# Exploring a minibinder for a Hymenobacter STAS/SEC14 protein

The target is a STAS/SEC14 domain-containing protein from Hymenobacter.

Target sequence: MKQLYSSTHLNVYLHEGSHNTVELQWLDFANSDELRRNILEGLRLAQLHRAKSWLADNRLLRAIRPKDFEWMGPAIITPLDELGLKRIAVVESQDAINRMGVTSFLAAVVPGTGITTRYFTTPEEARAWAAQPF

Starting binder: SMKTLKKLKEVIVEIKELIDDLIDLYKRYKDNKKNHGDDPDGIAKRKDLIPKMIYAIITIILLTIEAISLLIEYLSQ

All structures and binding effects described here come from computation, not from measurement.

## 1. D21W

What happens when tryptophan replaces binder Asp21, which forms a salt bridge from helix 1 to target Arg65 and rests against Lys67?

Predicted binding is greatly reduced, and the starting design stays. No reliable bound arrangement emerges, plausibly because the bulky, neutral ring cannot pair with arginine's charge.

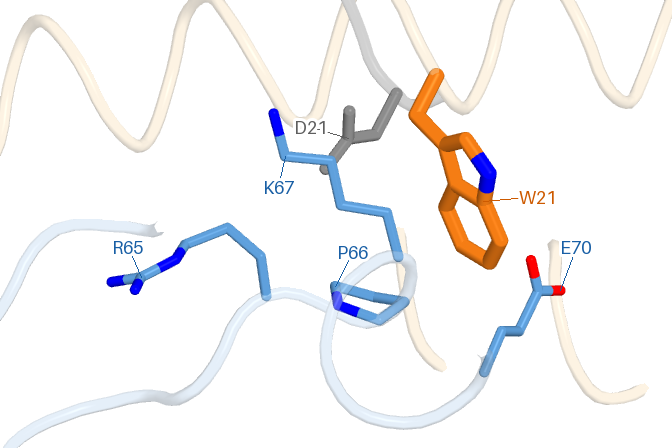
D21W near target Arg65, Pro66, Lys67 and Glu70, with the old side chain gray, the new one orange and target residues blue. Throughout, dashed lines are the polar contacts of just the one model drawn; some don't hold up in repeat predictions, and the text doesn't count them.

## 2. L18N

Binder Leu18, in helix 1, lies against target Pro66. How does polar asparagine fare there?

Predicted binding is improved, and L18N is carried forward. Asn18 only grazes target Arg65 and Pro66, so the contacts do not readily explain the gain.

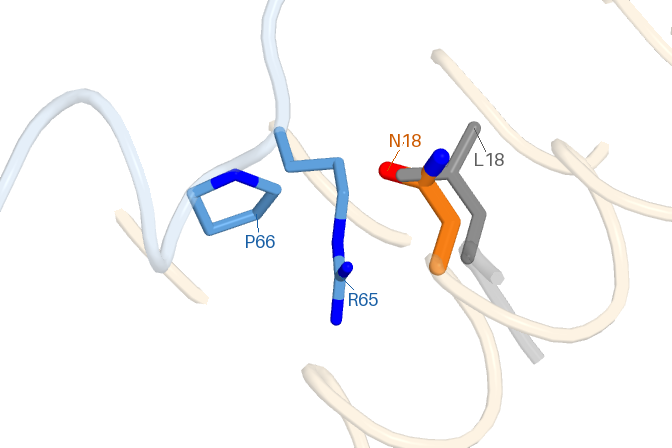
L18N beside target Arg65 and Pro66.

## 3. K52D

Binder Lys52, in helix 2, lies against target Glu70 in a salt bridge. What does aspartate do in its place?

It is predicted to destabilize the complex severely relative to the best design so far. Asp52 touches target Pro66 instead, while binder Asp21 loses contact with Pro66 and binder Tyr55 with target Phe69. The likely cause is putting a negative charge where Glu70 had a positive partner.

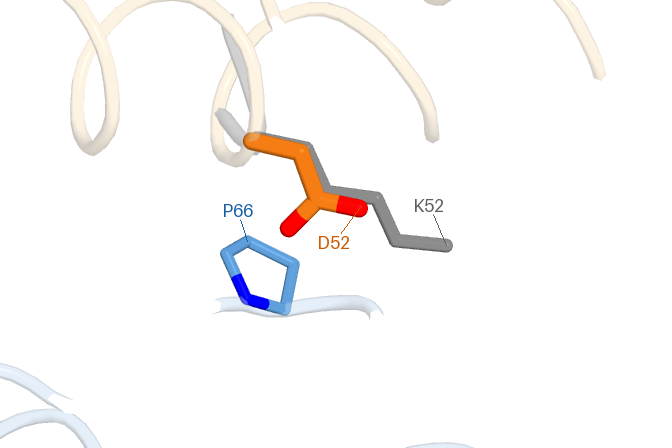
K52D near target Pro66, with the old binder overlaid on the new pose.

## 4. D21N

Binder Asp21 now pairs with target Arg65 and touches Pro66. What if it becomes asparagine?

The candidate is expected to be a much weaker binder. It cannot be placed reliably on the target. Asparagine preserves aspartate's size, so the lost charge is the probable cause.

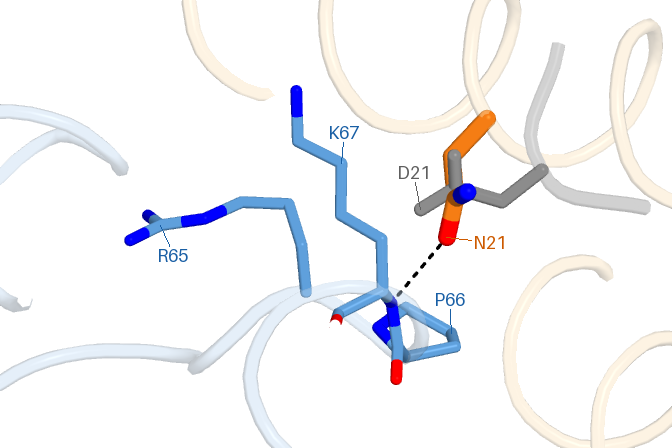
D21N with target Arg65, Pro66 and Lys67.

## 5. R28L

Binder Arg28, in helix 1, forms a salt bridge with target Glu70. How does leucine compare?

This candidate is predicted to bind far worse. Its position on the target is uncertain, perhaps because a hydrocarbon side chain offers Glu70 no charged partner.

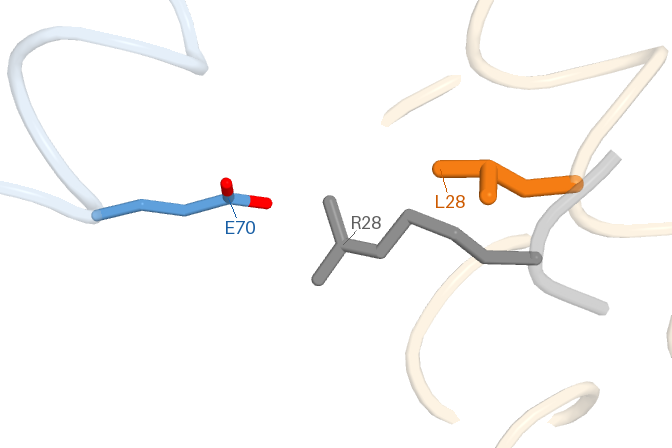
R28L near target Glu70.

## 6. R28K

What if lysine instead replaces binder Arg28 opposite target Glu70?

Predicted binding is sharply reduced, with no dependable model of the complex. Positive charge alone seems insufficient: arginine's reach and its flat, hydrogen-bonding guanidinium group, missing from both lysine and leucine, may matter.

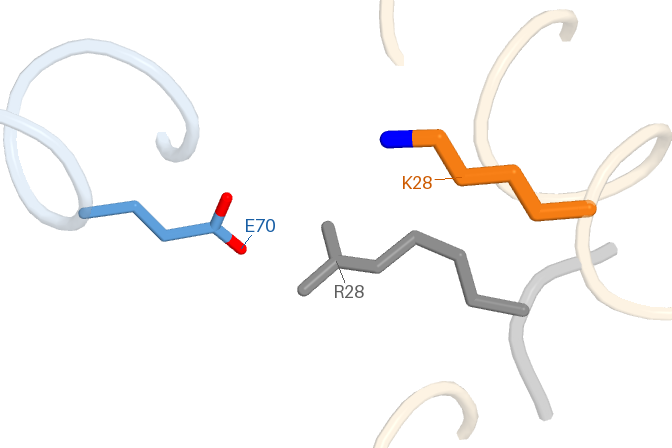
R28K near target Glu70.

## 7. E14Q

Binder Glu14, in helix 1, touches target Phe29 and forms a salt bridge with Arg62. What follows from a change to glutamine?

The replacement is predicted to stabilize the complex and joins L18N in the best design so far. Gln14 still touches Phe29 and hydrogen-bonds to Arg62 and the backbone of target Ala63. Binder Lys6 regains a salt bridge with target Asp28, and binder Glu10 settles against Phe29, though near Asp28's like charge. Glutamine's amide can donate hydrogen bonds as well as accept them, which may suit this stretch of backbone.

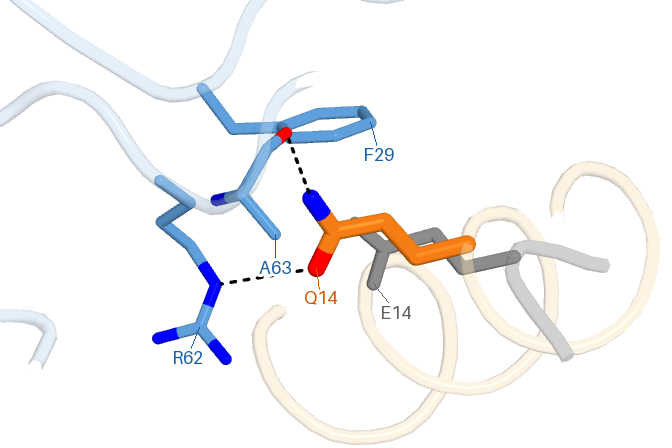
E14Q with target Phe29, Arg62 and Ala63.

## 8. I43K

Binder Ile43, in helix 2, has no persistent contact with the target. What does lysine do here?

Predicted binding is essentially unchanged, and Ile43 stays. Lysine does not engage the target either, which probably explains the result.

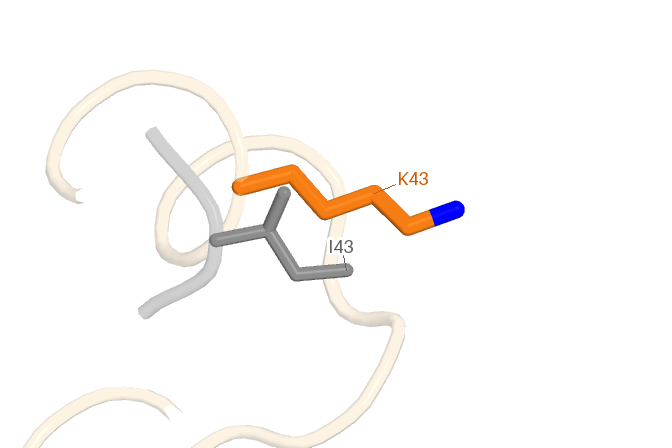
I43K, with no target residue near enough to show.

## 9. D41E

Binder Asp41, also in helix 2, makes no lasting target contact. How does the longer glutamate fare?

The candidate is predicted to bind about as well, and is not adopted. Glu41 keeps the charge and likewise finds no steady partner on the target.

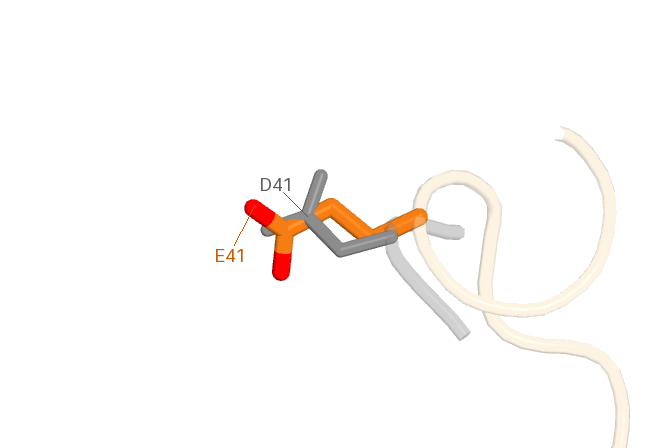
D41E, with no target residue within drawing range.

## 10. T59W

Binder Thr59, in helix 2, sits against target Ile97. What happens with tryptophan there?

The candidate is far inferior by the score. Trp59 reaches target Pro66 as well as Ile97, but helix 1 contacts shift. Binder Glu17 trades its salt bridge with target Arg65 for a hydrogen bond to the Ser32 backbone, binder Asp21 loses target Pro66 and the Lys67 backbone, and binder Glu10 meets target Arg62. The large ring probably crowds the interface out of alignment.

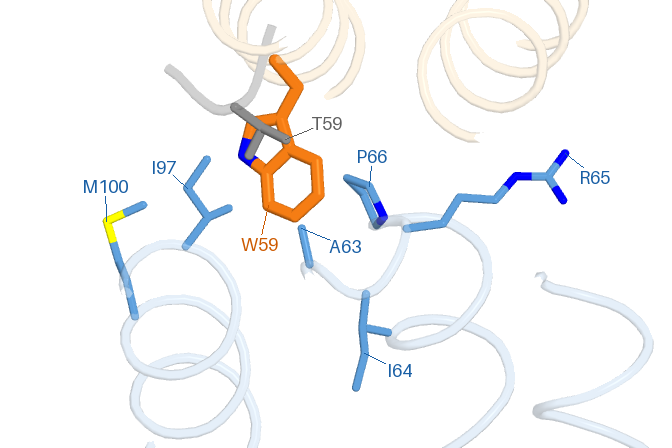
T59W among target Ala63, Ile64, Arg65, Pro66, Ile97 and Met100.

## 11. Y55H

Binder Tyr55, in helix 2, hydrogen-bonds to the backbone of target Ile64 and nestles among Pro66, Phe69, Ile97, Met100 and Gly101. How does histidine compare?

It is predicted to destabilize the complex greatly. His55 retains only Met100 and Gly101, and binder Leu25 parts from target Pro66. The smaller, more polar ring apparently neither fills this hydrophobic pocket nor reaches Ile64.

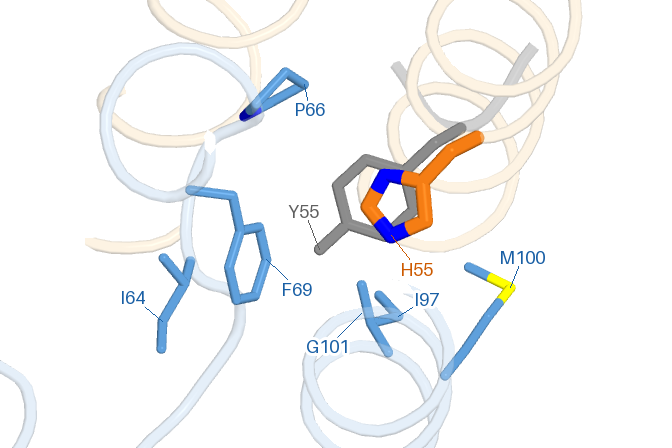
Y55H among target Ile64, Pro66, Phe69, Ile97, Met100 and Gly101.

## 12. A56V

Binder Ala56, in helix 2, just brushes target Pro66. What if it becomes valine?

This candidate is expected to be a far weaker binder. Val56 presses against Pro66, while binder Lys6 and Glu10 lose their contacts around target Asp28 and Phe29. The added bulk may tilt the binder away from that loop.

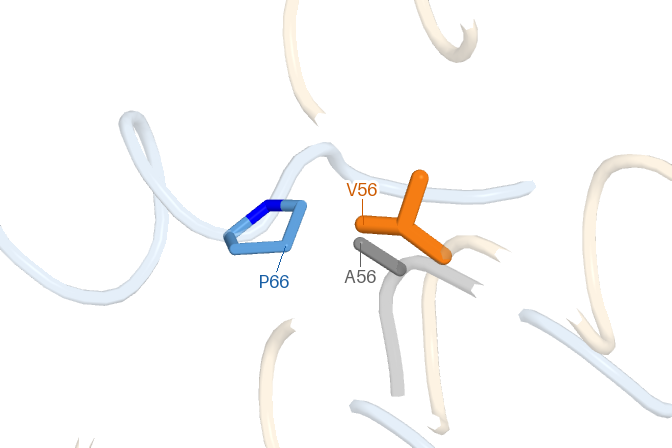
A56V beside target Pro66.

## 13. V11Q

Binder Val11, in helix 1, makes glancing contact with target Arg62. What is the effect of glutamine?

Predicted binding is about the same, so Val11 remains. Gln11 also only skims Arg62, suggesting a peripheral position. Some other contacts disappear without evident net cost, including binder Glu66's salt bridge with Arg62.

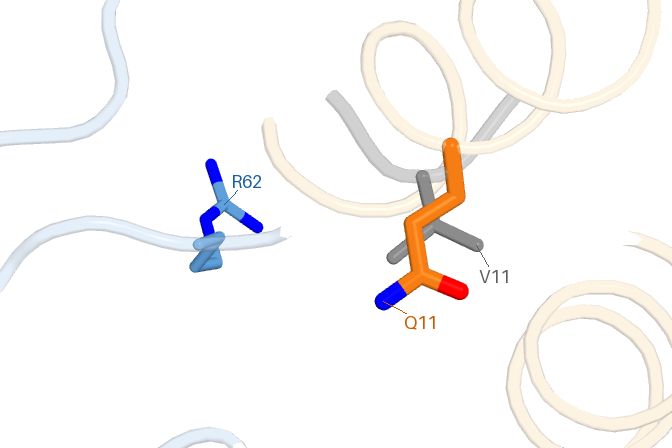
V11Q beside target Arg62.

## 14. D21M

Binder Asp21 now touches target Arg65, Pro66 and Lys67, with a salt bridge to Arg65 and a hydrogen bond to the Lys67 backbone. How does methionine fare?

Predicted binding is greatly reduced, and no trustworthy bound structure results. Like tryptophan and asparagine, methionine is neutral, which points to a need for the carboxylate.

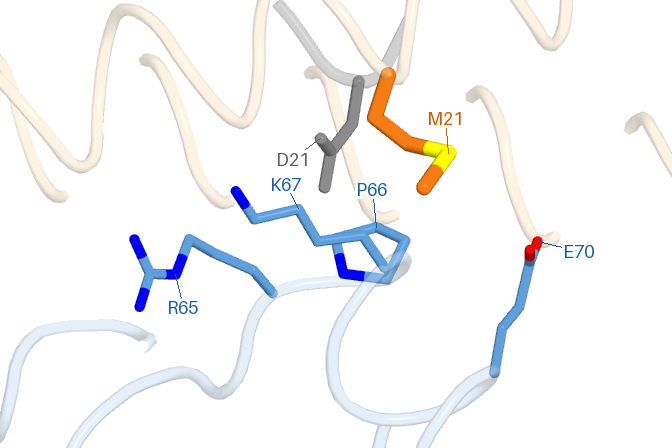
D21M with target Arg65, Pro66, Lys67 and Glu70.

## 15. K16P

Binder Lys16, in helix 1, has no consistent target contact. What does proline do there?

The candidate is predicted to bind better, and K16P is kept. Pro16 has no steady target partner either, and binder Asp21's packing against target Arg65 and binder Glu66's salt bridge with target Arg62 are lost. The contacts do not explain the gain. Proline often bends or disrupts helices, so an altered helix shape is one possibility.

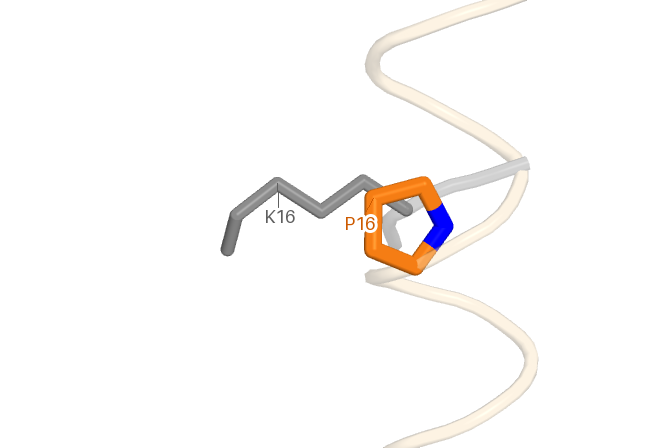
K16P, with no target residue close enough to appear.

## 16. L62K

Binder Leu62, in helix 2, leans on target Ile97. What happens when it becomes lysine?

The candidate is predicted to bind much worse than the best design so far. Lys62 still touches Ile97, but binder Gln14 and Asp21 lose their hydrogen bonds to the target backbone. A charged group probably sits poorly against this hydrophobic surface.

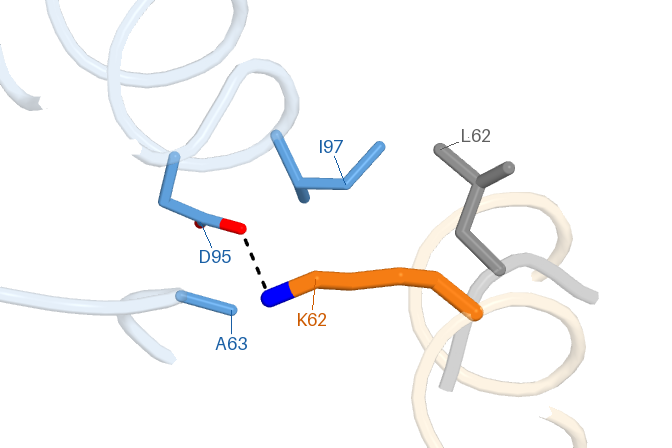
L62K near target Ala63, Asp95 and Ile97.

## The resulting design

The best design overall carries E14Q, K16P and L18N, and is predicted to bind far better than the start, with a confidently modelled interface.

Final binder: SMKTLKKLKEVIVQIPENIDDLIDLYKRYKDNKKNHGDDPDGIAKRKDLIPKMIYAIITIILLTIEAISLLIEYLSQ

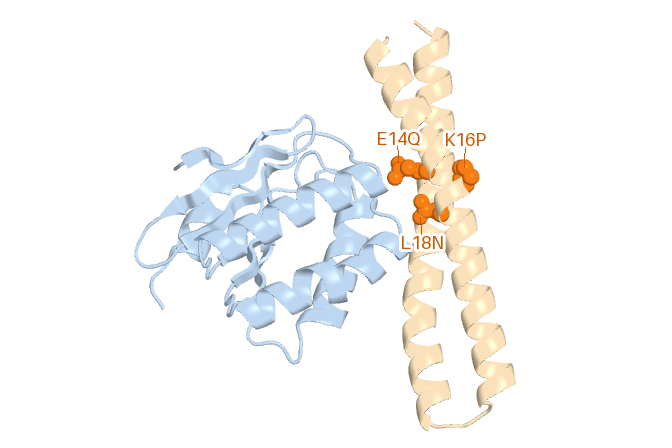
The final complex, with the target pale blue, the binder pale orange and side chains that differ from the start as orange spheres.

## What this target wants from a binder

The predictions favor specific charge pairs: binder Asp21 with target Arg65, and binder Arg28 and Lys52 with target Glu70. Binder Lys6, Glu10 and Glu17 also form salt bridges, with target Asp28, Arg62 and Arg65 respectively, but no replacement tests them.

On binder helix 2, they favor tyrosine at 55 to fill the pocket and reach the target's Ile64 backbone, compact side chains at 56 and 59, and hydrophobic leucine at 62 against target Ile97. On helix 1, they favor neutral amides at 14 and 18 and, for unclear reasons, proline at 16. Binder positions 11, 41 and 43 tolerate the replacements tried.

To preserve predicted binding, avoid neutralizing binder Asp21, reversing the charge at 52, exchanging Arg28 even for lysine, shrinking Tyr55, adding bulk at 56 or 59, or placing a charge such as lysine's at 62.